# Mutating an antibody Fv against calhepatin

The target is calhepatin from *Lepidosiren paradoxus*: SADEQKLRERFEALDKDKSGTLSVDELYEGVHAVHPKVSRNDIVKIIEKVDTNKDGQVSWQEFIEAFKRLADLKL

The starting Fv, with heavy (HC) and light (LC) chains each numbered sequentially: VH: EVQLVESGAEVVKPGASVKMSCKASGYTFTDFNIHWIKQTPGQGLEWIGAIYPKDGTTSYTQKFKVKATLTSDKSSSTAYMQLSSLTSEDSAVYFCARDYGNKGGFIAYWGQGTSVTVSS VL: DIVMTQSPASLTVSLGQRATISCRASKSVKDGNDYLLHWYQQRPGQPPKLLIYLASELRSGVPARFNGSGSGTDFTLNIHPVEEEDAATYYCQHEENNLYTFGSGTKLEIK

Co-folded model of the target and the binder:
Amino acid sequence: SADEQKLRERFEALDKDKSGTLSVDELYEGVHAVHPKVSRNDIVKIIEKVDTNKDGQVSWQEFIEAFKRLADLKL
Amino acid sequence: EVQLVESGAEVVKPGASVKMSCKASGYTFTDFNIHWIKQTPGQGLEWIGAIYPKDGTTSYTQKFKVKATLTSDKSSSTAYMQLSSLTSEDSAVYFCARDYGNKGGFIAYWGQGTSVTVSS
Amino acid sequence: DIVMTQSPASLTVSLGQRATISCRASKSVKDGNDYLLHWYQQRPGQPPKLLIYLASELRSGVPARFNGSGSGTDFTLNIHPVEEEDAATYYCQHEENNLYTFGSGTKLEIK
């Protein structure tokens, strides 16, 4: 979707080392730009559940999953 | 997988110092704080302090500011705690642990603990 | 400095029943819409394990029979139904200004 493309572009811009992953802080920055009412704690709640390798880094796949869950929570 | 592997048990004399290690793997070492927690038999968990390996910033509970020194080595992904001027009250299990980048204020991953016994 | 008081210090609960453990903070632990109050389980001979974070959020992989609730200064960990592997000591914890404080601990024994 258009929203996913915008988030993908933000994800890639924040991924300065081109690792394919973002930290919780970088993810928060990207999501907050689209959803200003989302807190850092909200991101932690989502990422703690979707960070499957538990390293605190989020791939694009994990990022879009976290975003979808966040949208469901904030309606 | 995130792992924190602590150094082995120590038996030391009063007045001495001990330095224990916490080897981290499975994540980017500089992205998260390493915490140190004391547990004595019959007493609960006491937070000692934490270090942020990216810049070496430390924080300590007042009780431990003189007793404990936290350092880290980015190249080996290892955090260290030195305890000085040991007494029998320092006999305990010491855990290292990782948070979530000081987000949410909780401690997510724990090492297996280092037992320190101070004997005369 | 914040003080975290747990009650009871110990309790014995029959298998299948409810265990209720309280944690009271000497001041509010509120951070926005969340409470910075977390629960840990420590089985004998093991390191502590995070169960509940932000008062009520269940950590991934933790069974649904664990439940955290509360607000402001008064928080509760409920375990229902209690199982044999739940025999452990439970700690609450708060963080403020990079200082971490654990509660006194509650030992749960299973009859």
């Amino acid at each position: 979707s258009a929203d996913e493309q915008k988030l993908r572009e933000r994800f890639e811009a924040l991924d300065k080392d081109k690792s394919g992953t973002l930290s919780v802080d970088e993810l928060y920055e990207g999501v907050h730009a689209v959803h200003p009412k989302v807190s850092r704690n909200d991101i932690v709640k989502i990422i703690e559940k979707v960070d499957t390798n538990k390293d605190g880094q989020v791939s694009w796949q994990e990022f879009i999953e976290a975003f979808k869950r966040l949208a469901d929570l904030k309606l | 997988e995130v792992q924190l592997v602590e150094s082995g048990a120590e038996v030391v004399k009063p007045g001495a110092s001990v330095k224990m290690s916490c080897k981290a793997s499975g994540y980017t070492f500089t992205d998260f704080n390493i915490h140190w927690i004391k547990q004595t038999p019959g007493q609960g968990l006491e937070w000692i302090g934490a270090i942020y390996p990216k810049d070496g910033t430390t924080s300590y509970t007042q009780k431990f500011k003189v007793k404990a020194t936290l350092t880290s080595d980015k190249s080996s992904s290892t955090a260290y705690m030195q305890l000085s001027s040991l007494t029998s009250e320092d006999s305990a299990v010491y855990f290292c642990a990782r948070d979530y980048g000081n987000k949410g204020g909780f401690i997510a991953y724990w090492g297996q603990g280092t037992s320190v016994t101070v004997s005369s | 400095d914040i003080v975290m008081t747990q009650s009871p210090a110990s309790l014995t609960v029959s298998l299948g029943q409810r265990a209720t453990i309280s944690c009271r903070a000497s001041k509010s632990v509120k951070d926005g819409n969340d409470y910075l109050l977390h629960w840990y389980q420590q089985r004998p001979g093991q390191p502590p394990k995070l169960l509940i974070y932000l008062a009520s959020e269940l950590r991934s992989g933790v069974p649904a029979r664990f439940n955290g609730s509360g607000s402001g200064t008064d928080f509760t960990l409920n375990i229902h139904p209690v199982e044999e592997e739940d025999a452990a000591t439970y700690y609450c914890q708060h963080e403020e200004n990079n200082l971490y404080t654990f509660g006194s601990g509650t030992k749960l024994e299973i009859k």

All structures and changes in binding described here are computed, and none has been checked by experiment.

## Step 1: HC G104D

HC G104, in CDR-H3, just grazes target N41. Replacing it with aspartate is expected to hurt badly, so the starting design remains the baseline. The variant cannot be placed reliably on the target; perhaps the loop needs glycine's small size or flexibility.

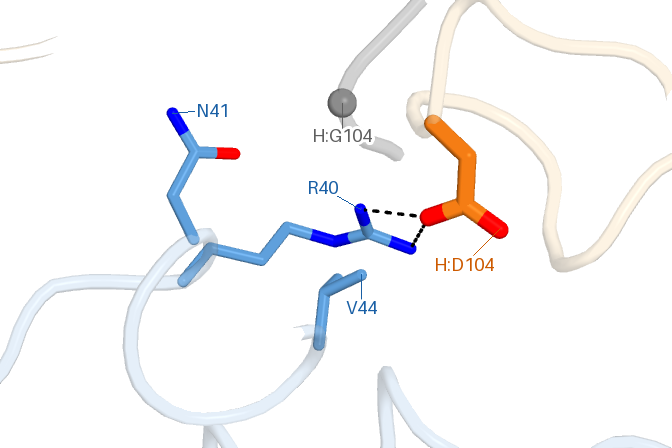
HC G104D near target R40, N41 and V44, with the old side chain gray, the new one orange and target residues blue. In every panel, a dashed line is a polar contact in that particular model; the text goes by what most predictions agree on, which may be fewer bonds.

## Step 2: LC D34R + LC S60T

In CDR-L1, LC D34 hydrogen-bonds to target N41 and forms a salt bridge with K45, though it lies near the acidic D42. LC S60, in CDR-L2, hydrogen-bonds to target E48 and K54. Predicted affinity falls steeply with both mutations, and they are dropped. No trustworthy pose emerges. Arginine may repel target K45, but its effect cannot be separated from threonine's.

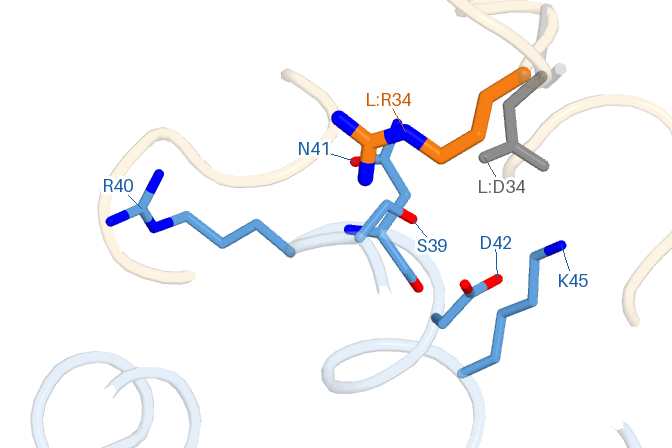
LC D34R, laid onto the earlier pose, near target N41, D42 and K45.

## Step 3: HC Y27L + LC D31S

HC Y27 (CDR-H1) rests against target D55, and LC D31 (CDR-L1) hydrogen-bonds to target N41. The double mutant is predicted to bind more weakly and is set aside. Leucine scarcely reaches D55 and serine has no lasting contact, so either smaller side chain could be responsible.

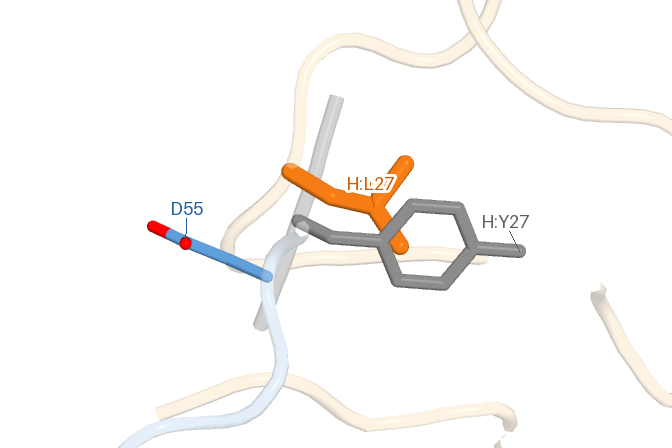
HC Y27L beside target D55.

## Step 4: LC D34H + LC S60Y

Aromatic rings replace LC D34, the partner of target N41 and K45, and LC S60, the partner of target E48 and K54. The modelled interface deteriorates sharply, and the baseline stands. Without a dependable pose, the lost charge and added bulk are only possible causes.

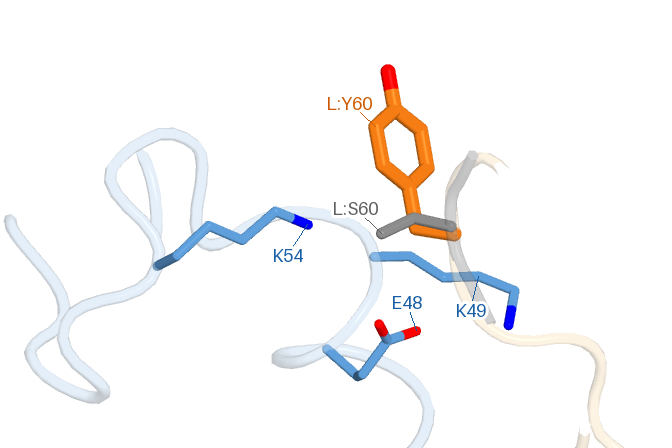
LC S60Y, laid onto the earlier pose, near target E48, K49 and K54.

## Step 5: HC R98K

At the base of CDR-H3, HC R98 only brushes target K54 and D55. With lysine, predicted affinity rises, giving a new baseline. HC K98 lies against D55 and hydrogen-bonds to its backbone, while HC T28 gains a bond to target Q57, although some bonds elsewhere lapse. The slimmer cation probably fits this loop better.

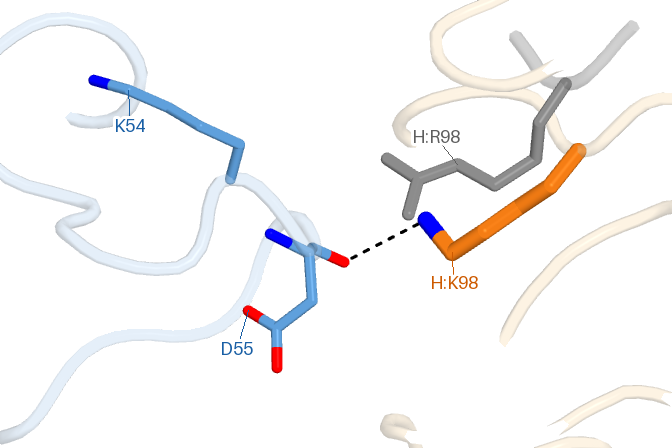
HC R98K with target K54 and D55.

## Step 6: HC D31N + HC N102R

HC D31 (CDR-H1) has no stable contact in this baseline, and HC N102 (CDR-H3) bonds through its backbone to target D25. The pair is expected to help and is carried forward. Arginine keeps that bond and also leans on D25, while asparagine skims target S23, D25, E26 and Q57. Both mutations make the binder more positive, which plausibly suits this acidic patch.

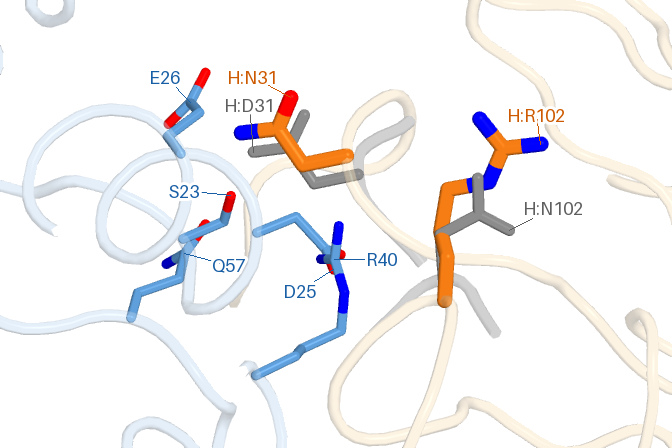
HC D31N + HC N102R among target S23, D25, E26, R40 and Q57.

## Step 7: HC G26H + LC D34Q

HC G26 (CDR-H1) makes only glancing contact with target D55, while LC D34 sits against target N41 and pairs with K45. This variant is predicted to bind far more weakly and is discarded. Histidine adds no contact, and glutamine only grazes N41 and K45. The missing salt bridge is a likely cause, though it is not tested alone.

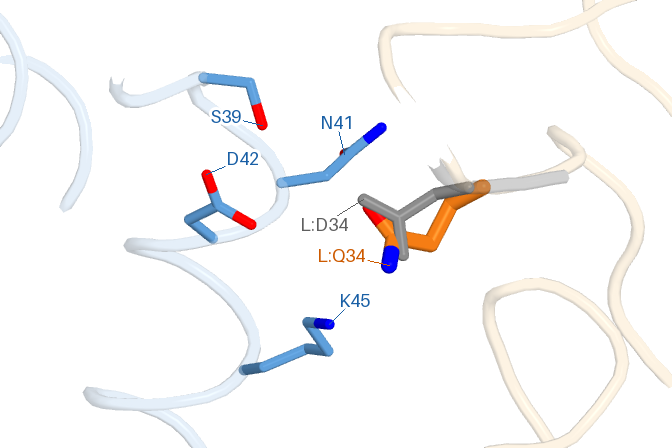
LC D34Q near target S39, N41, D42 and K45.

## Step 8: LC R59E

LC R59, in CDR-L2, forms a salt bridge with target E48 and touches K54. Reversing its charge lowers predicted affinity greatly, so arginine stays. Glutamate still touches K54 but puts a negative charge beside E48, probably turning attraction into repulsion.

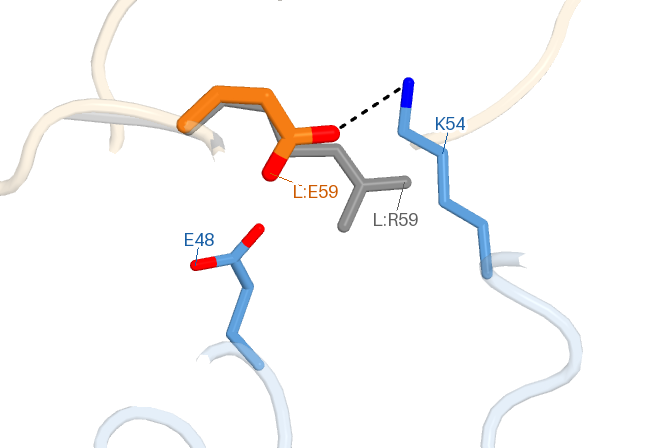
LC R59E with target E48 and K54.

## Step 9: HC R102K + HC K103P

In CDR-H3, HC R102 bonds to target D25 and HC K103 lies along target R40. The modelled interface deteriorates, and neither mutation is kept. Proline retains the R40 contact, but HC K102 nearly loses D25. Either the shorter side chain at 102 or proline's constraint on the backbone could explain this.

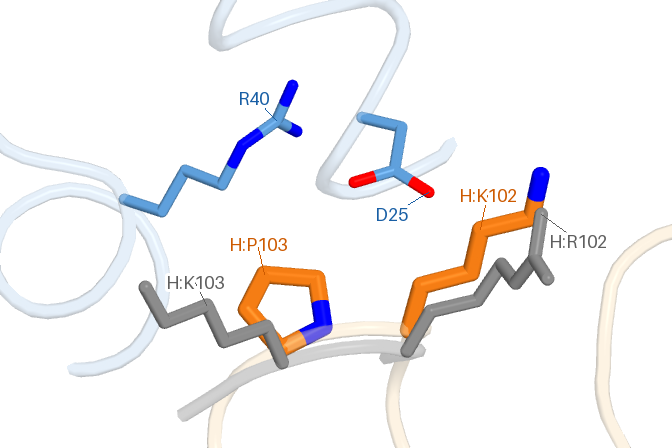
HC R102K + HC K103P beside target D25 and R40.

## Step 10: HC K103V + LC L54F

HC K103 contacts only target R40, and LC L54 (CDR-L2) rests on target N41 and K45. Together the mutations raise predicted affinity, and both join the baseline. Valine nestles among target V24, D25, Y28 and R40, with backbone bonds to D25 and R40. Phenylalanine covers target R40, N41 and V44. Better nonpolar packing and the removal of a cation near R40 may both contribute.

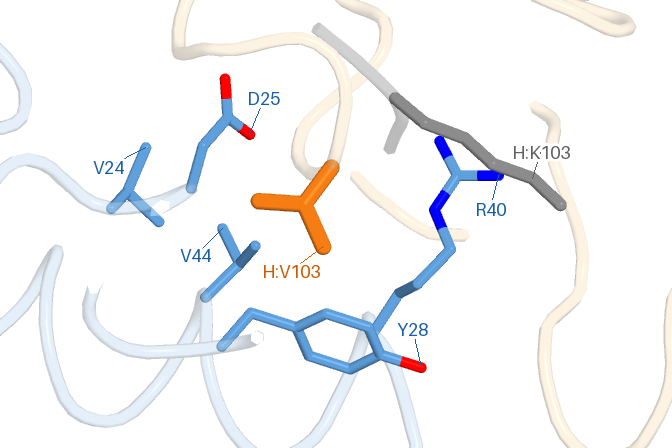
HC K103V among target V24, D25, Y28, R40 and V44.

## Step 11: HC Y52I

HC Y52, in CDR-H2, has no persistent contact with the target. The isoleucine variant is predicted to bind more tightly and becomes the baseline. Isoleucine makes no steady contact either. HC N31 now settles against target S23, but the contacts do not clearly explain the gain.

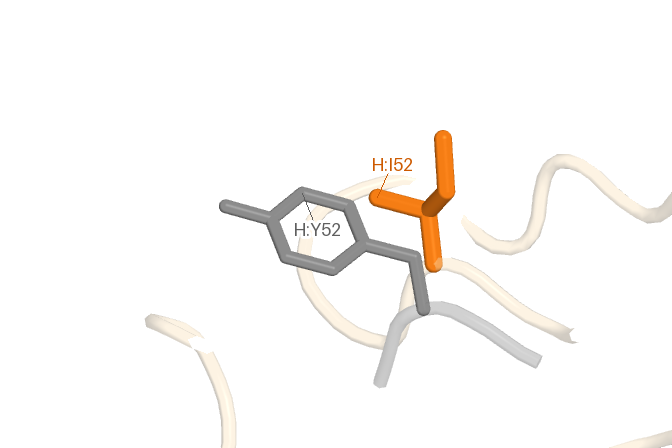
HC Y52I, with no target residue close enough to draw.

## Step 12: HC V103L

HC V103 fits against target V24, Y28 and R40, its backbone bonding to D25 and R40. Leucine is expected to hurt considerably, so valine remains. The V24 and Y28 contacts disappear, along with the backbone bonds from HC 102 and 103 to R40. The longer branched side chain seems to disturb a snug fit.

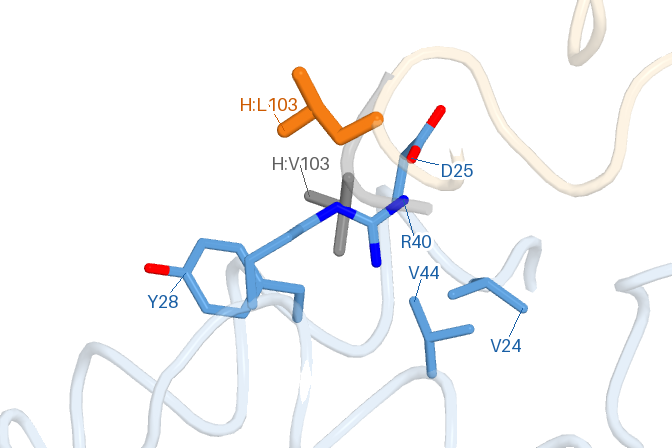
HC V103L among target V24, D25, Y28 and R40.

## Step 13: LC S60R

LC S60 bonds to target E48 and K54 through its backbone, and to E48 through its hydroxyl. Predicted affinity is about unchanged with arginine, and the baseline keeps serine. The backbone bonds survive, while arginine bonds to the backbone of target K49 and touches T52 and K54. These additions may simply offset the lost hydroxyl bond.

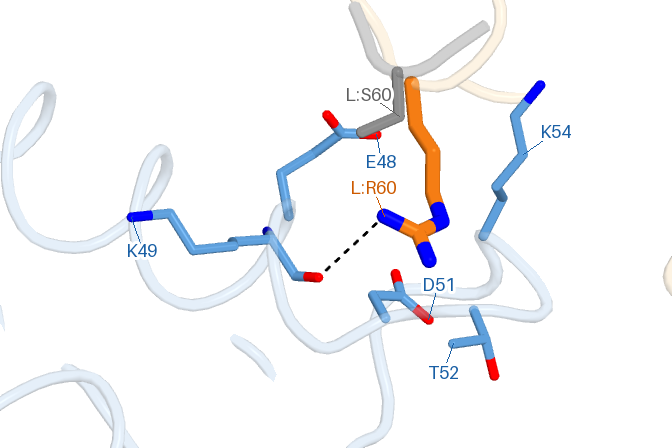
LC S60R near target E48, K49, T52 and K54.

## Step 14: HC K98E + LC D34G

HC K98 bonds to the backbone of target D55. LC D34 by now bonds to target S39 and the backbone of R40 and N41. Predicted affinity plunges when both are mutated, and the pair is rejected. The pose is too uncertain to read, but glutamate could repel D55, and glycine has no side chain to accept hydrogen bonds.

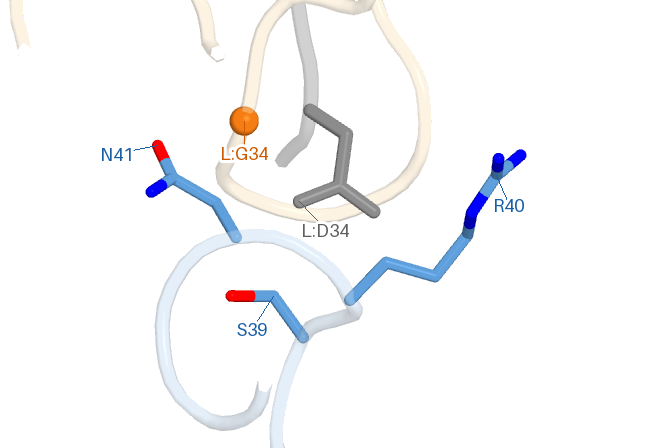
LC D34G, laid onto the earlier pose, near target S39, R40 and N41.

## Step 15: HC G101D + HC V103I

HC G101 (CDR-H3) lightly touches target D25, and HC V103 sits against target V24, Y28 and R40. The modelled interface deteriorates severely, leaving the baseline in place. Aspartate gains a salt bridge to R40 and contact with V24, but isoleucine keeps only the packing against R40, and bonds to target D55 and Q57 vanish. The new ion pair apparently cannot make up for the wider rearrangement.

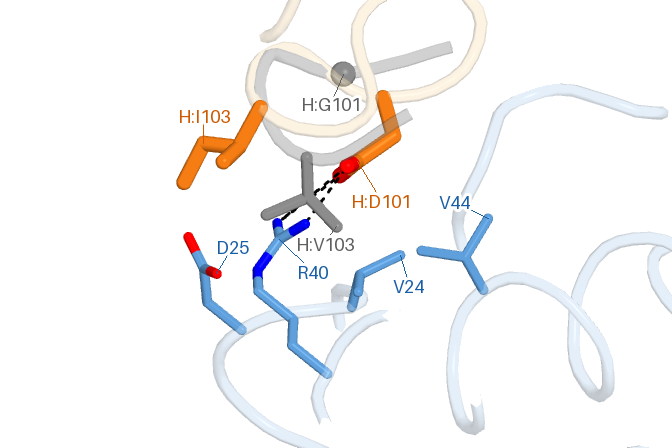
HC G101D + HC V103I near target V24, D25 and R40, with the old binder laid onto the new pose.

## Step 16: LC F54M

LC F54 spans target R40, N41 and V44. With methionine the Fv is predicted to bind more weakly, so phenylalanine is retained. Methionine reaches R40 and N41 but misses V44, suggesting that a broad ring covers this helix better.

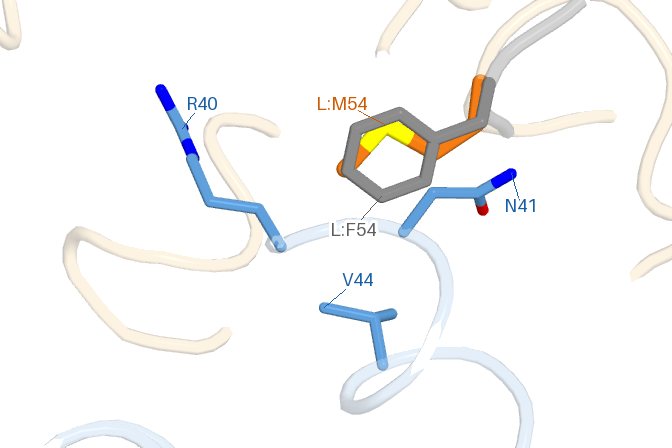
LC F54M against target R40, N41 and V44.

## The resulting design

The best design carries HC D31N + HC Y52I + HC R98K + HC N102R + HC K103V + LC L54F and is predicted to bind far more tightly than the start, with a confidently modelled interface.

Its sequence: VH: EVQLVESGAEVVKPGASVKMSCKASGYTFTNFNIHWIKQTPGQGLEWIGAIIPKDGTTSYTQKFKVKATLTSDKSSSTAYMQLSSLTSEDSAVYFCAKDYGRVGGFIAYWGQGTSVTVSS VL: DIVMTQSPASLTVSLGQRATISCRASKSVKDGNDYLLHWYQQRPGQPPKLLIYFASELRSGVPARFNGSGSGTDFTLNIHPVEEEDAATYYCQHEENNLYTFGSGTKLEIK

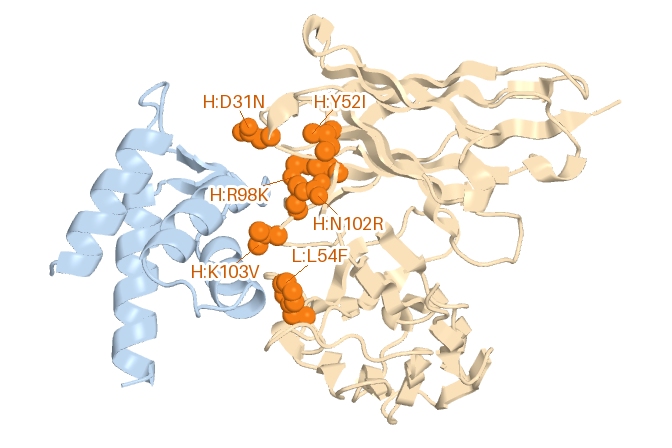
The final complex, with the target pale blue, the binder pale orange and the mutated side chains as orange spheres.

## What the predictions favor against calhepatin

CDR-H3 carries the center of the interface. HC Y100, never mutated here, lies against target V24, V44, I47 and E48 and hydrogen-bonds to D51. Around it, the predictions favor lysine at HC 98 for the backbone of target D55, and compact valine at HC 103 for target V24, Y28 and R40. Arginine at HC 102 and asparagine at HC 31 are favored as a pair near the acidic patch around target D25. Isoleucine is preferred to tyrosine at HC 52, for unclear reasons.

On the light chain, the models favor an aromatic ring at LC 54 over target V44 and aspartate at LC 34 beside target S39 to N41, although that aspartate is only ever replaced alongside another mutation. LC 60 bonds largely through its backbone and accepts serine or arginine.

The predictions argue against acidic residues at LC 59 and HC 104, leucine at HC 103 and methionine at LC 54. They also discourage gaining a salt bridge at the cost of established packing and backbone hydrogen bonds.